The target is a molecular chaperone from Bacilli, or possibly one domain of it. Its site is mostly helical, with exposed hydrophobic side chains set among glutamines and acidic residues.

Target sequence: MKINITKLGLRKKSAEVKTTVGVVEKAQNLQIQLLKSDAVDFTNDDPLAVLETQKKMVQGLLQFMIDIFKLSDKEVEKIKSTLDFTDFQNFMAYVLFRFQGMSDEDWETVTKQQTEESADPKESN

The starting design is a 93-residue minibinder that meets this site mainly through its first, third and fourth helices.

Starting sequence: SEREAIDYALDLLRKDPEKLLEVLKEEVKKKIEEVAEAGDKERAERIKENFEFEEELYKIALENYKRKGKGHKQSYKLLATVAMGILQLVLSP

A model of the two together, with the target as the first chain:
């Protein structure tokens, strides 16, 4: 499967990834962590434990990208130093969506659907 | 067809994501029964376990999407990803 990686800001613009059962299972586990992170309430429990969990999630996502995209140490340092964390998470959402067997066109459809739901912009404050 | 199923699910996701979950649940139940009747009880059990897990993810994703509302671009994308994951349980050969 060829994945568009232009958003990582590297010289390579695409990567060939084998979607083996093991890779897909790892991607699903990271999706679980993303959903749990999205649901976290920093005011509820031990905030240090929550932050440590968030750190492990980020490290797991990054290690997964290193493994599937064959990233060098220099590429990893460039990503860490230049990529906005929100953009990093959005890229991971895109990768996980592709791993469900969806196309780039399907991702565009989902993106457009989200824009339609957000078509009322007066609440942005 | 697979294309038609994807298009239908994405359209229903936009209109009524709670209804989509109910539709997917019924289709997964049919798939589990079909696989079990074909004699592959281990695969039927794996599909069941995967769905139970994915259903909980869908409920979390839907709750996040509803709570955060519009402007939280990742919540809808994560919800769509889980929905397509469940659909793949139905579409897998």
């Amino acid at each position: 499967m060829k994945i568009n990686i232009t958003k990582l800001g590297l010289r390579k613009k695409s990567a060939e990834v084998k979607t083996t059962v093991g890779v897909v299972e790892k991607a699903q586990n990271l999706q679980i962590q993303l959903l749990k992170s999205d649901a976290v309430d920093f005011t509820n429990d031990d905030p240090l434990a929550v932050l440590e969990t968030q750190k492990k999630m980020v490290q797991g996502l990054l290690q997964f990208m290193i493994d599937i995209f064959k990233l060098s140490d220099k590429e990893v340092e460039k990503i860490k130093s230049t990529l906005d964390f929100t953009d990093f998470q959005n890229f991971m959402a895109y990768v996980l969506f592709r791993f469900q067997g969806m196309s780039d066109e399907d991702w565009e459809t989902v993106t457009k659907q989200q824009t339609e739901e957000s078509a009322d912009p007066k609440e942005s404050n | 067809s697979e294309r038609e199923a994807i298009d239908y699910a994405l359209d229903l996701l936009r209109k009524d994501p709670e209804k989509l979950l109910e539709v997917l649940k019924e289709e997964v139940k049919k798939k589990i029964e079909e696989v079990a009747e074909a004699g592959d009880k281990e695969r039927a059990e794996r599909i069941k376990e995967n769905f139970e897990f994915e259903e909980e993810l869908y409920k979390i994703a839907l709750e996040n999407y509803k709570r955060k509302g519009k402007g939280h671009k990742q919540s809808y994308k994560l919800l769509a990803t889980v929905a397509m994951g469940i659909l793949q349980l139905v579409l897998s050969p």

Each round mutates the best design so far, called the incumbent, and compares the result with it. All structures and outcomes here are computed rather than measured, so real binding may differ.

## Round 1

Problem: True or false: Gln74→His weakens predicted binding to the target.

Solution: False; predicted binding barely shifts. Gln74, on the binder's fourth helix, rests against target Gln89. Histidine keeps that contact and adds a hydrogen bond to target Asp38. An added hydrogen bond need not pay, perhaps because both partners must give up water to form it. The starting design remains the incumbent.

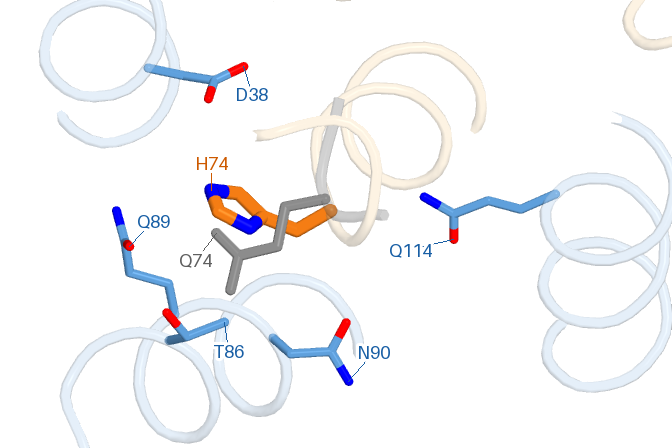
Gln74→His, with the old side chain in gray, the new one in orange, and target residues including Asp38 and Gln89 in blue. These views use one predicted model apiece and draw its polar contacts as dashes; the description keeps to bonds found in a majority of the models.

## Round 2

Problem: Is Tyr76→Phe bad news for binding?

Solution: Yes, predicted binding suffers. Tyr76, on the binder's fourth helix, lies against target Val110, Gln113 and Gln114 and hydrogen-bonds to Gln113. Phenylalanine, which lacks the hydroxyl, keeps Val110 and Gln114 but loses Gln113. With nothing gained elsewhere, that loss plausibly explains the decline. Tyrosine stays.

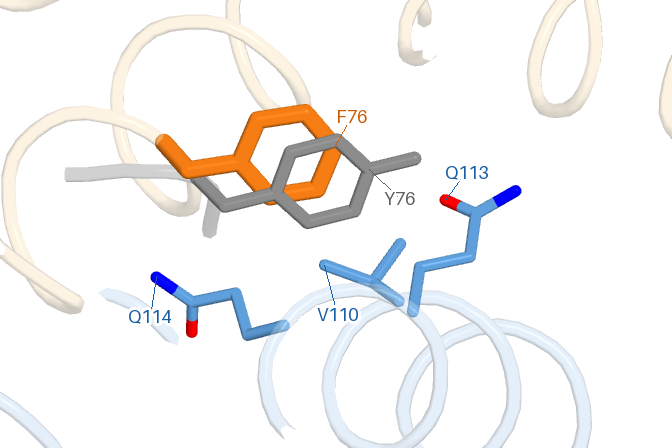
Tyr76→Phe beside target Val110, Gln113 and Gln114.

## Round 3

Problem: Is the Gln88→Val variant a poorer binder than the incumbent?

Solution: Yes, it is predicted to be poorer. Gln88, late in the binder's fourth helix, hydrogen-bonds to the backbone of target Gln100 and touches target Met102. The shorter, nonpolar valine only leans on Gln100, so the cost probably lies in the contacts given up. The mutation is dropped.

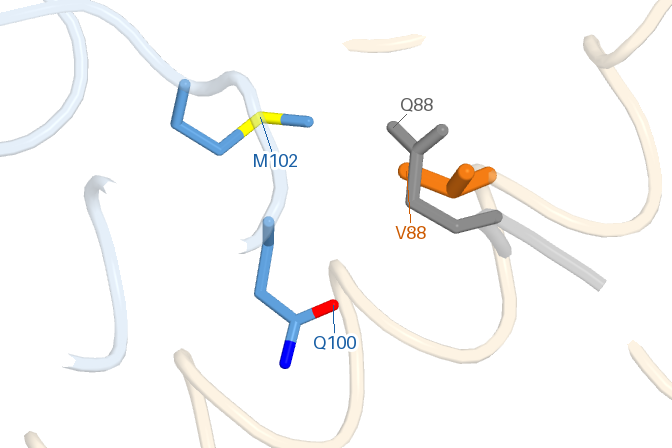
Gln88→Val with target Gln100 and Met102.

## Round 4

Problem: Classify the effect of Arg67→Phe on predicted affinity: enhancing, neutral or detrimental?

Solution: Detrimental. Arg67, on the binder's third helix, only grazes target Asp38 and Ala39. Phenylalanine meets target Phe42, as binder Asn64 and Lys68 now do, and binder Lys70 reaches target Glu117. These added contacts do not explain the decline. The incumbent stands.

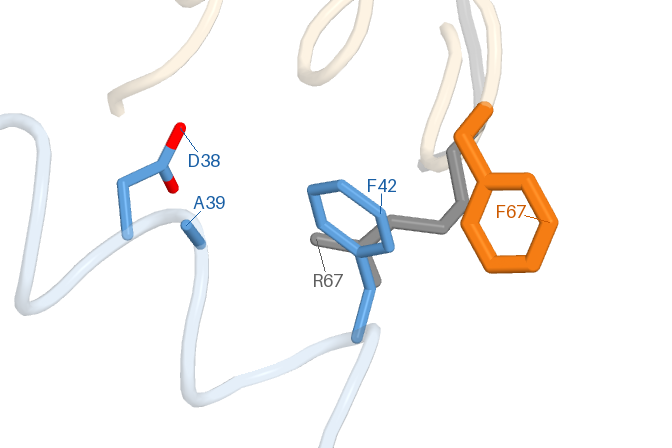
Arg67→Phe near target Asp38, Ala39 and Phe42.

## Round 5

Problem: True or false: Val82→Pro makes the design a weaker binder.

Solution: False, it is predicted to bind more strongly. Position 82, on the binder's fourth helix, hardly engages the target: valine brushes Gln31 and Leu35, and proline brushes Gln31 and Gln100. The gains come on the binder's third helix, where Phe53 reaches target Gln28, Glu54 hydrogen-bonds to target Gln100, and Leu57 meets target Gln31. Binder Asp7 also escapes the like charge of target Asp106, although binder Thr81 loses target Phe97.

Proline often bends a helix, so it may help by adjusting how the binder sits. This variant becomes the incumbent.

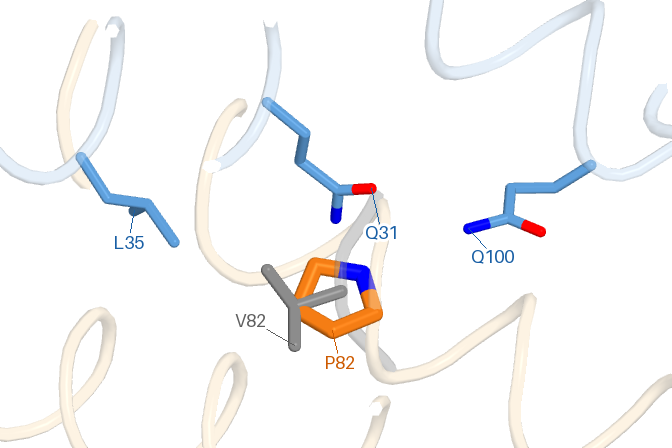
Val82→Pro among target Gln31, Leu35 and Gln100.

## Round 6

Problem: Does Thr81→His spell trouble for binding?

Solution: Yes, predicted binding falls sharply. Thr81, on the binder's fourth helix, nestles against target Leu96 and Gln100. Histidine adds hydrogen bonds to target Gln31, Gln100 and the Leu96 backbone. Farther off, binder Asn64 trades its bond to the target's Leu35 backbone for one to Asp38, and binder Lys68 loses its packing against Asp38. The larger ring may fit only by displacing the binder. Threonine stays.

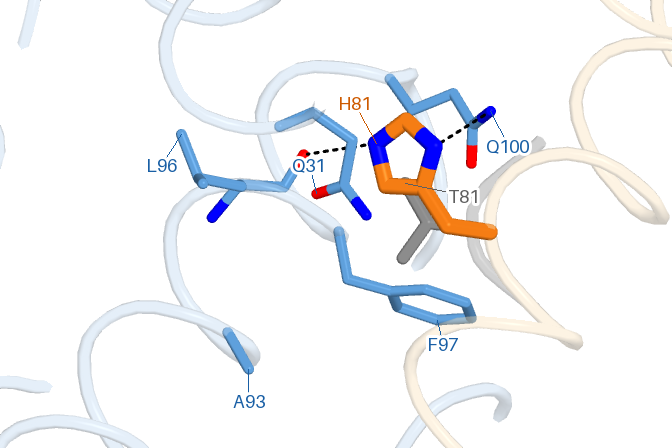
Thr81→His with target Gln31, Leu96, Phe97 and Gln100.

## Round 7

Problem: Is the Leu10→Ala variant a poorer binder than the incumbent?

Solution: No, it is modelled as equivalent. Leu10, on the binder's first helix, touches target Thr109, and its backbone bonds to target Gln113. Alanine touches target Val110 instead. Other contacts lapse, including the hydrogen bond from binder Tyr76 to Gln113, but binder Arg3 gains a salt bridge to target Glu105 and binder Ile6 meets target Asp106. The changes seem to cancel, and leucine is kept.

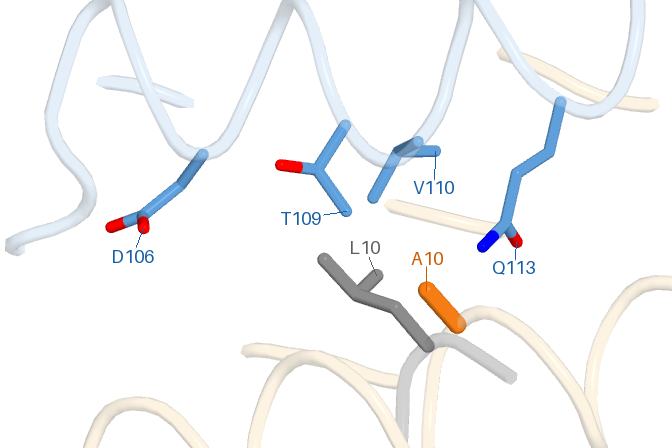
Leu10→Ala beside target Thr109, Val110 and Gln113.

## Round 8

Problem: Is the expected effect of Arg67→Ile on affinity enhancing, neutral or detrimental?

Solution: Neutral. In this incumbent, binder Arg67 hydrogen-bonds to the backbone of target Asp38 and Ala39. Isoleucine exchanges those bonds for contact with target Phe42, while binder Lys68 gains a salt bridge to target Asp41. Arginine's bonds appear dispensable, but the incumbent is unchanged.

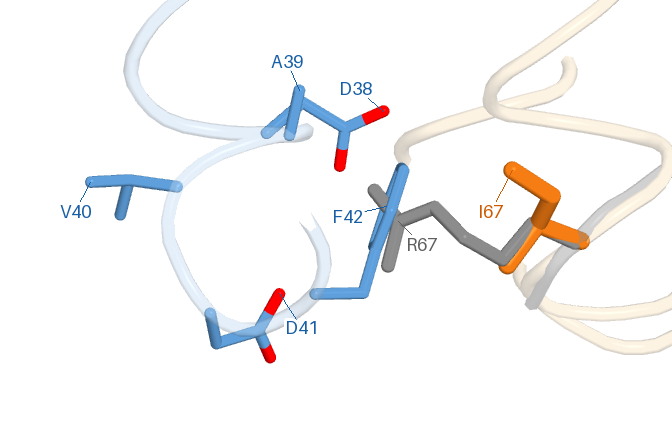
Arg67→Ile alongside target residues Asp38 through Phe42.

## Round 9

Problem: True or false: Arg67→Lys/Pro82→Asp weakens binding.

Solution: True, predicted binding becomes far weaker. Binder Lys67 loses arginine's backbone bonds and finds no lasting partner. Binder Asp82 hydrogen-bonds to target Gln31, but several gains of round 5 unravel: binder Phe53 leaves target Gln28, binder Glu54 releases target Gln100, and binder Asp7 again approaches target Asp106. Removing proline may undo a useful helix shape, though this round alone cannot divide the blame. Both mutations are dropped.

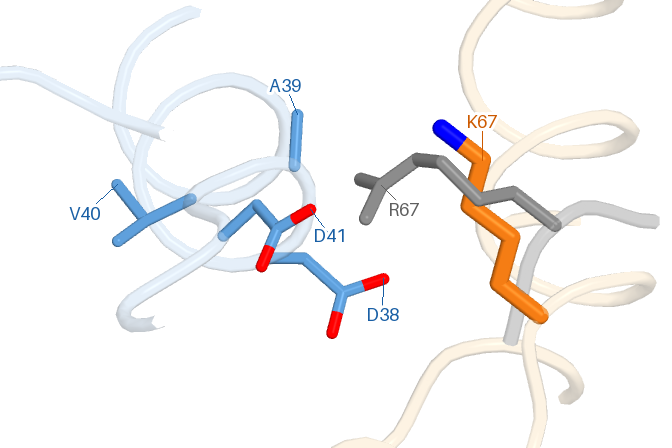
Arg67→Lys near target Asp38, Ala39, Val40 and Asp41.

## Round 10

Problem: With Pro82 in place, is Gln88→Val bad news for binding?

Solution: No, the prediction is neutral. Binder Gln88 now only skims target Gln100 and Met102, and valine does likewise, although binder Ile6 loses Met102. The hydrogen bond sacrificed in round 3 is already absent, which probably explains why the same mutation now costs so little. Glutamine remains.

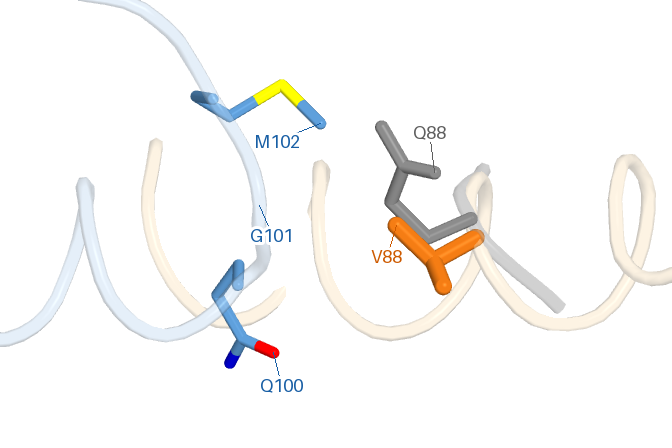
Gln88→Val beside target Gln100, Gly101 and Met102.

## Round 11

Problem: Is the Tyr76→Phe variant a poorer binder than the present incumbent?

Solution: No, it is predicted to be about equal. As in round 2, binder position 76 loses target Gln113 while keeping Val110 and Gln114. This time binder Arg3 gains a salt bridge to target Glu105 and binder Ile6 meets target Asp106, which may compensate. Tyrosine is retained.

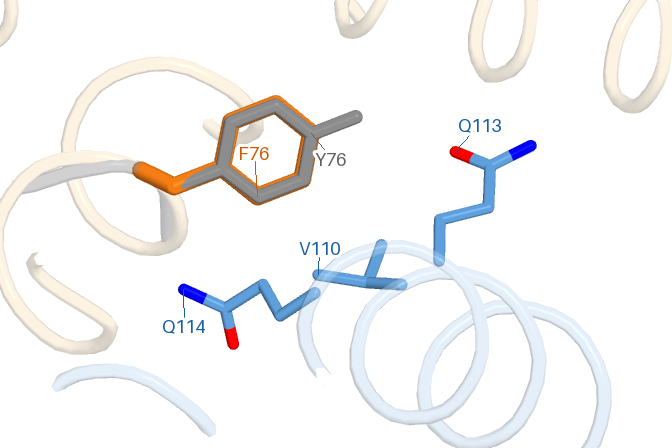
Tyr76→Phe with target Val110, Gln113 and Gln114.

## Round 12

Problem: Classify Leu57→Thr by its effect on computed affinity: enhancing, neutral or detrimental?

Solution: Neutral. Leu57, on the binder's third helix, lies against target Gln31 and Leu35. The smaller threonine keeps both, and binder Ile60 also comes to rest on Leu35. A large hydrophobic side chain therefore seems unnecessary here. The incumbent stays.

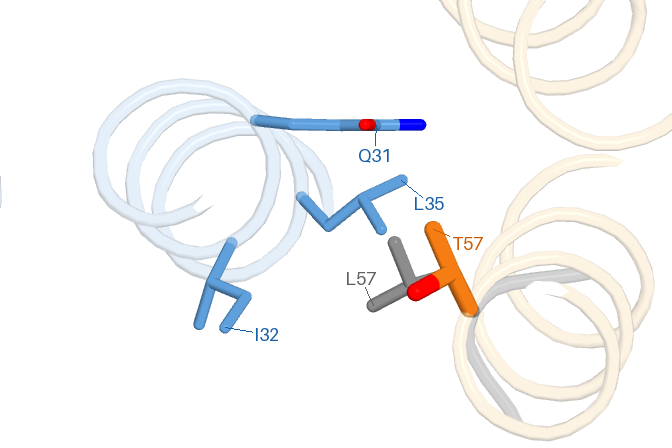
Leu57→Thr near target Gln31, Ile32 and Leu35.

## Round 13

Problem: True or false: Arg67→Lys on its own makes the design a weaker binder.

Solution: False; modelled binding hardly moves. Binder Lys67 gives up the bonds to the backbone of target Asp38 and Ala39 at no evident cost. The large drop in round 9 thus points to Pro82→Asp, either alone or in combination with lysine. Arginine is kept.

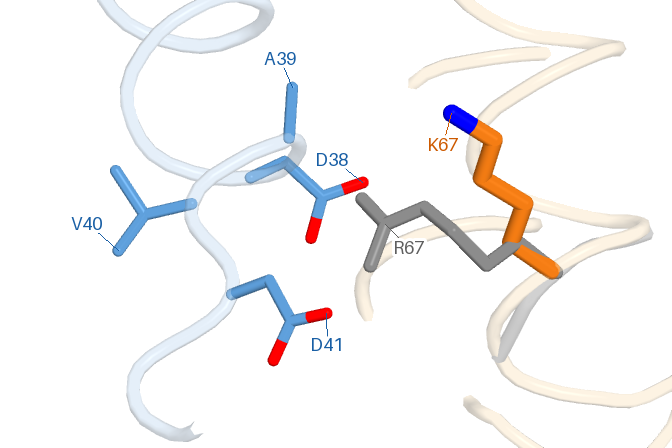
Arg67→Lys alongside target residues Asp38 through Asp41.

## Round 14

Problem: Is Asn64→Met bad news for binding?

Solution: Yes, predicted binding suffers greatly. Asn64, on the binder's third helix, hydrogen-bonds to the backbone of target Leu35 and sits against Asp38 and Ala39. Methionine touches target Ala39 and Phe42 but cannot supply that bond. Binder Arg67 also loses its bond to Ala39, and binder Lys68 its packing against Asp38. The short amide probably helps seat this whole stretch, and it stays.

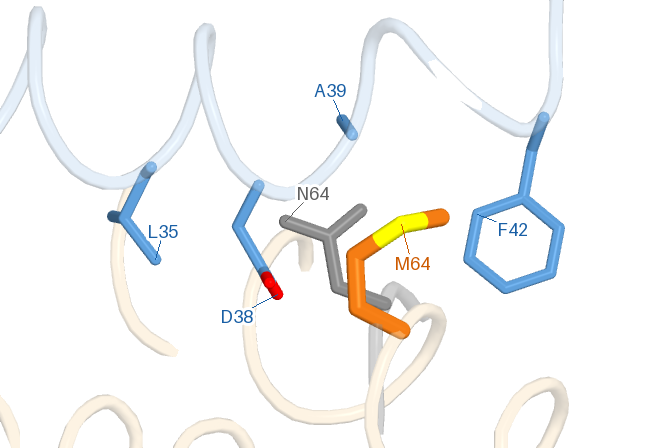
Asn64→Met among target Leu35, Asp38, Ala39 and Phe42.

## Round 15

Problem: Is the Leu57→Ser/Lys77→Tyr variant a poorer binder than the incumbent?

Solution: No, it is predicted to be a better one. Binder Ser57 replaces leucine's packing against target Gln31 and Leu35 with a hydrogen bond to Gln31, which binder Phe53 and Glu54 now also engage. On the binder's fourth helix, Lys77 touches target Trp107 and Gln114, whereas tyrosine also covers Asn90, Val110 and Thr111.

A broad ring plausibly suits that partly hydrophobic surface, and serine may make room around Gln31. Neither mutation is tested alone, so the credit belongs to the pair. Both enter the incumbent, joining Pro82.

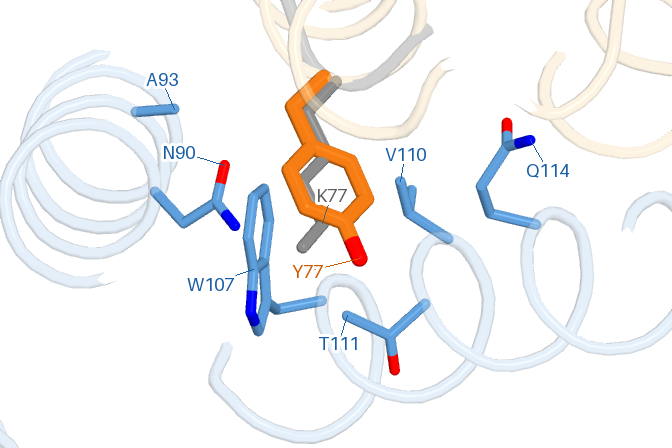
Lys77→Tyr with target Asn90, Ala93, Trp107, Val110, Thr111 and Gln114.

## Round 16

Problem: Classify the effect of Asp11→Pro on predicted affinity: enhancing, neutral or detrimental?

Solution: Neutral. Asp11, on the binder's first helix, makes only glancing contact with target Gln113, and so does proline. Unlike the proline at position 82, this one brings no contact changes elsewhere. It is not adopted.

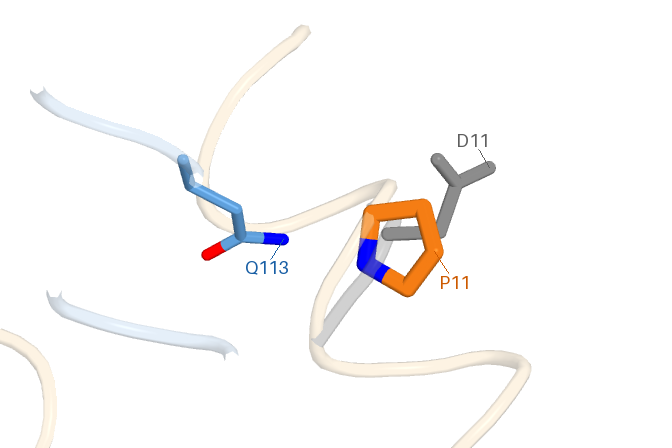
Asp11→Pro near target Gln113.

## Round 17

Problem: True or false: Asp11→Val weakens binding to the target.

Solution: False; expected binding stays about level. Binder Val11 lacks even the faint contact with target Gln113. Together with round 16, this suggests that position 11 contributes little to the interface. Aspartate remains.

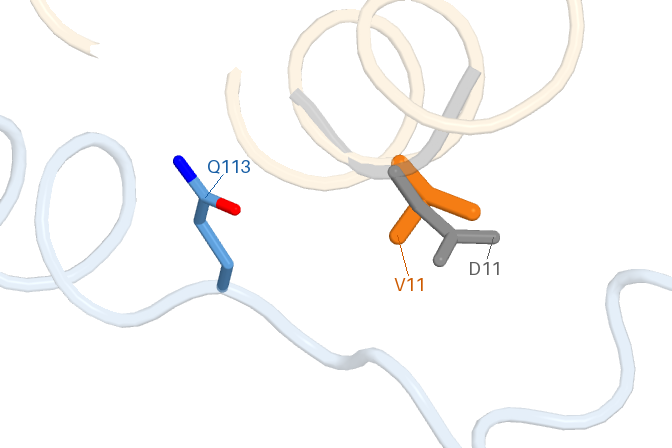
Asp11→Val with target Gln113.

## Round 18

Problem: Is Gln74→Phe bad news for binding?

Solution: No, good news: predicted binding rises. Where binder Gln74 touches only target Gln89, phenylalanine also reaches Leu34, Asp38 and Ala93. Binder Tyr77 gains contact with Ala93 too, and binder Arg67 bonds to the Asp38 backbone. The nonpolar ring probably fills space that glutamine leaves open. Histidine brought no gain here in round 1, which hints that hydrophobicity matters, although that test used an earlier incumbent. Phe74 is carried forward.

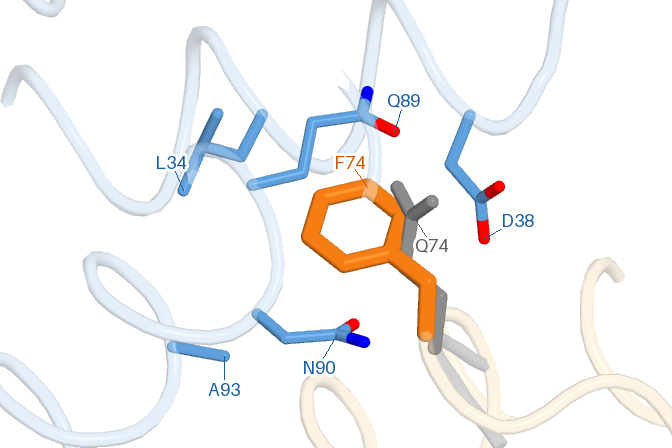
Gln74→Phe among target Leu34, Asp38, Gln89 and Ala93.

## What the target wants

The best design overall carries Leu57→Ser/Gln74→Phe/Lys77→Tyr/Val82→Pro. It is predicted to bind far better than the start, and its interface is modelled with confidence.

Final sequence: SEREAIDYALDLLRKDPEKLLEVLKEEVKKKIEEVAEAGDKERAERIKENFEFEEESYKIALENYKRKGKGHKFSYYLLATPAMGILQLVLSP

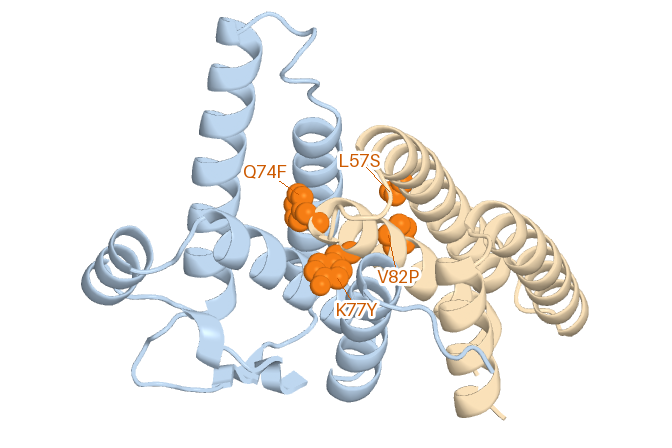
The whole final complex, with the target in pale blue, the binder in pale orange, and side chains that differ from the start as orange spheres.

The predictions favor a fourth helix that covers the target's hydrophobic surface with aromatic rings: binder Phe74 against target Leu34 and Ala93, Tyr77 against target Trp107 and Val110, and Tyr76 against target Val110 and Gln113. They prefer compact threonine to histidine at binder position 81, and favor proline at 82, apparently for its influence on contacts elsewhere.

On the third helix, they favor small polar side chains: Asn64 bonding to the backbone of target Leu35, and Ser57, tested only alongside Tyr77, bonding to target Gln31. Binder Glu54 also bonds to Gln31, and binder Lys68 and Ser75 hold target Asp38, though these positions are never varied. Binder positions 10 and 11 tolerate the substitutions tried, and position 67 accepts lysine or isoleucine.

The predictions argue most strongly against Met64, His81 and, by inference, Asp82. Phe67, Phe76 and Val88 all set back the starting design, yet Phe76 and Val88 are neutral once Pro82 is present, so each side chain is best judged in the design that will carry it.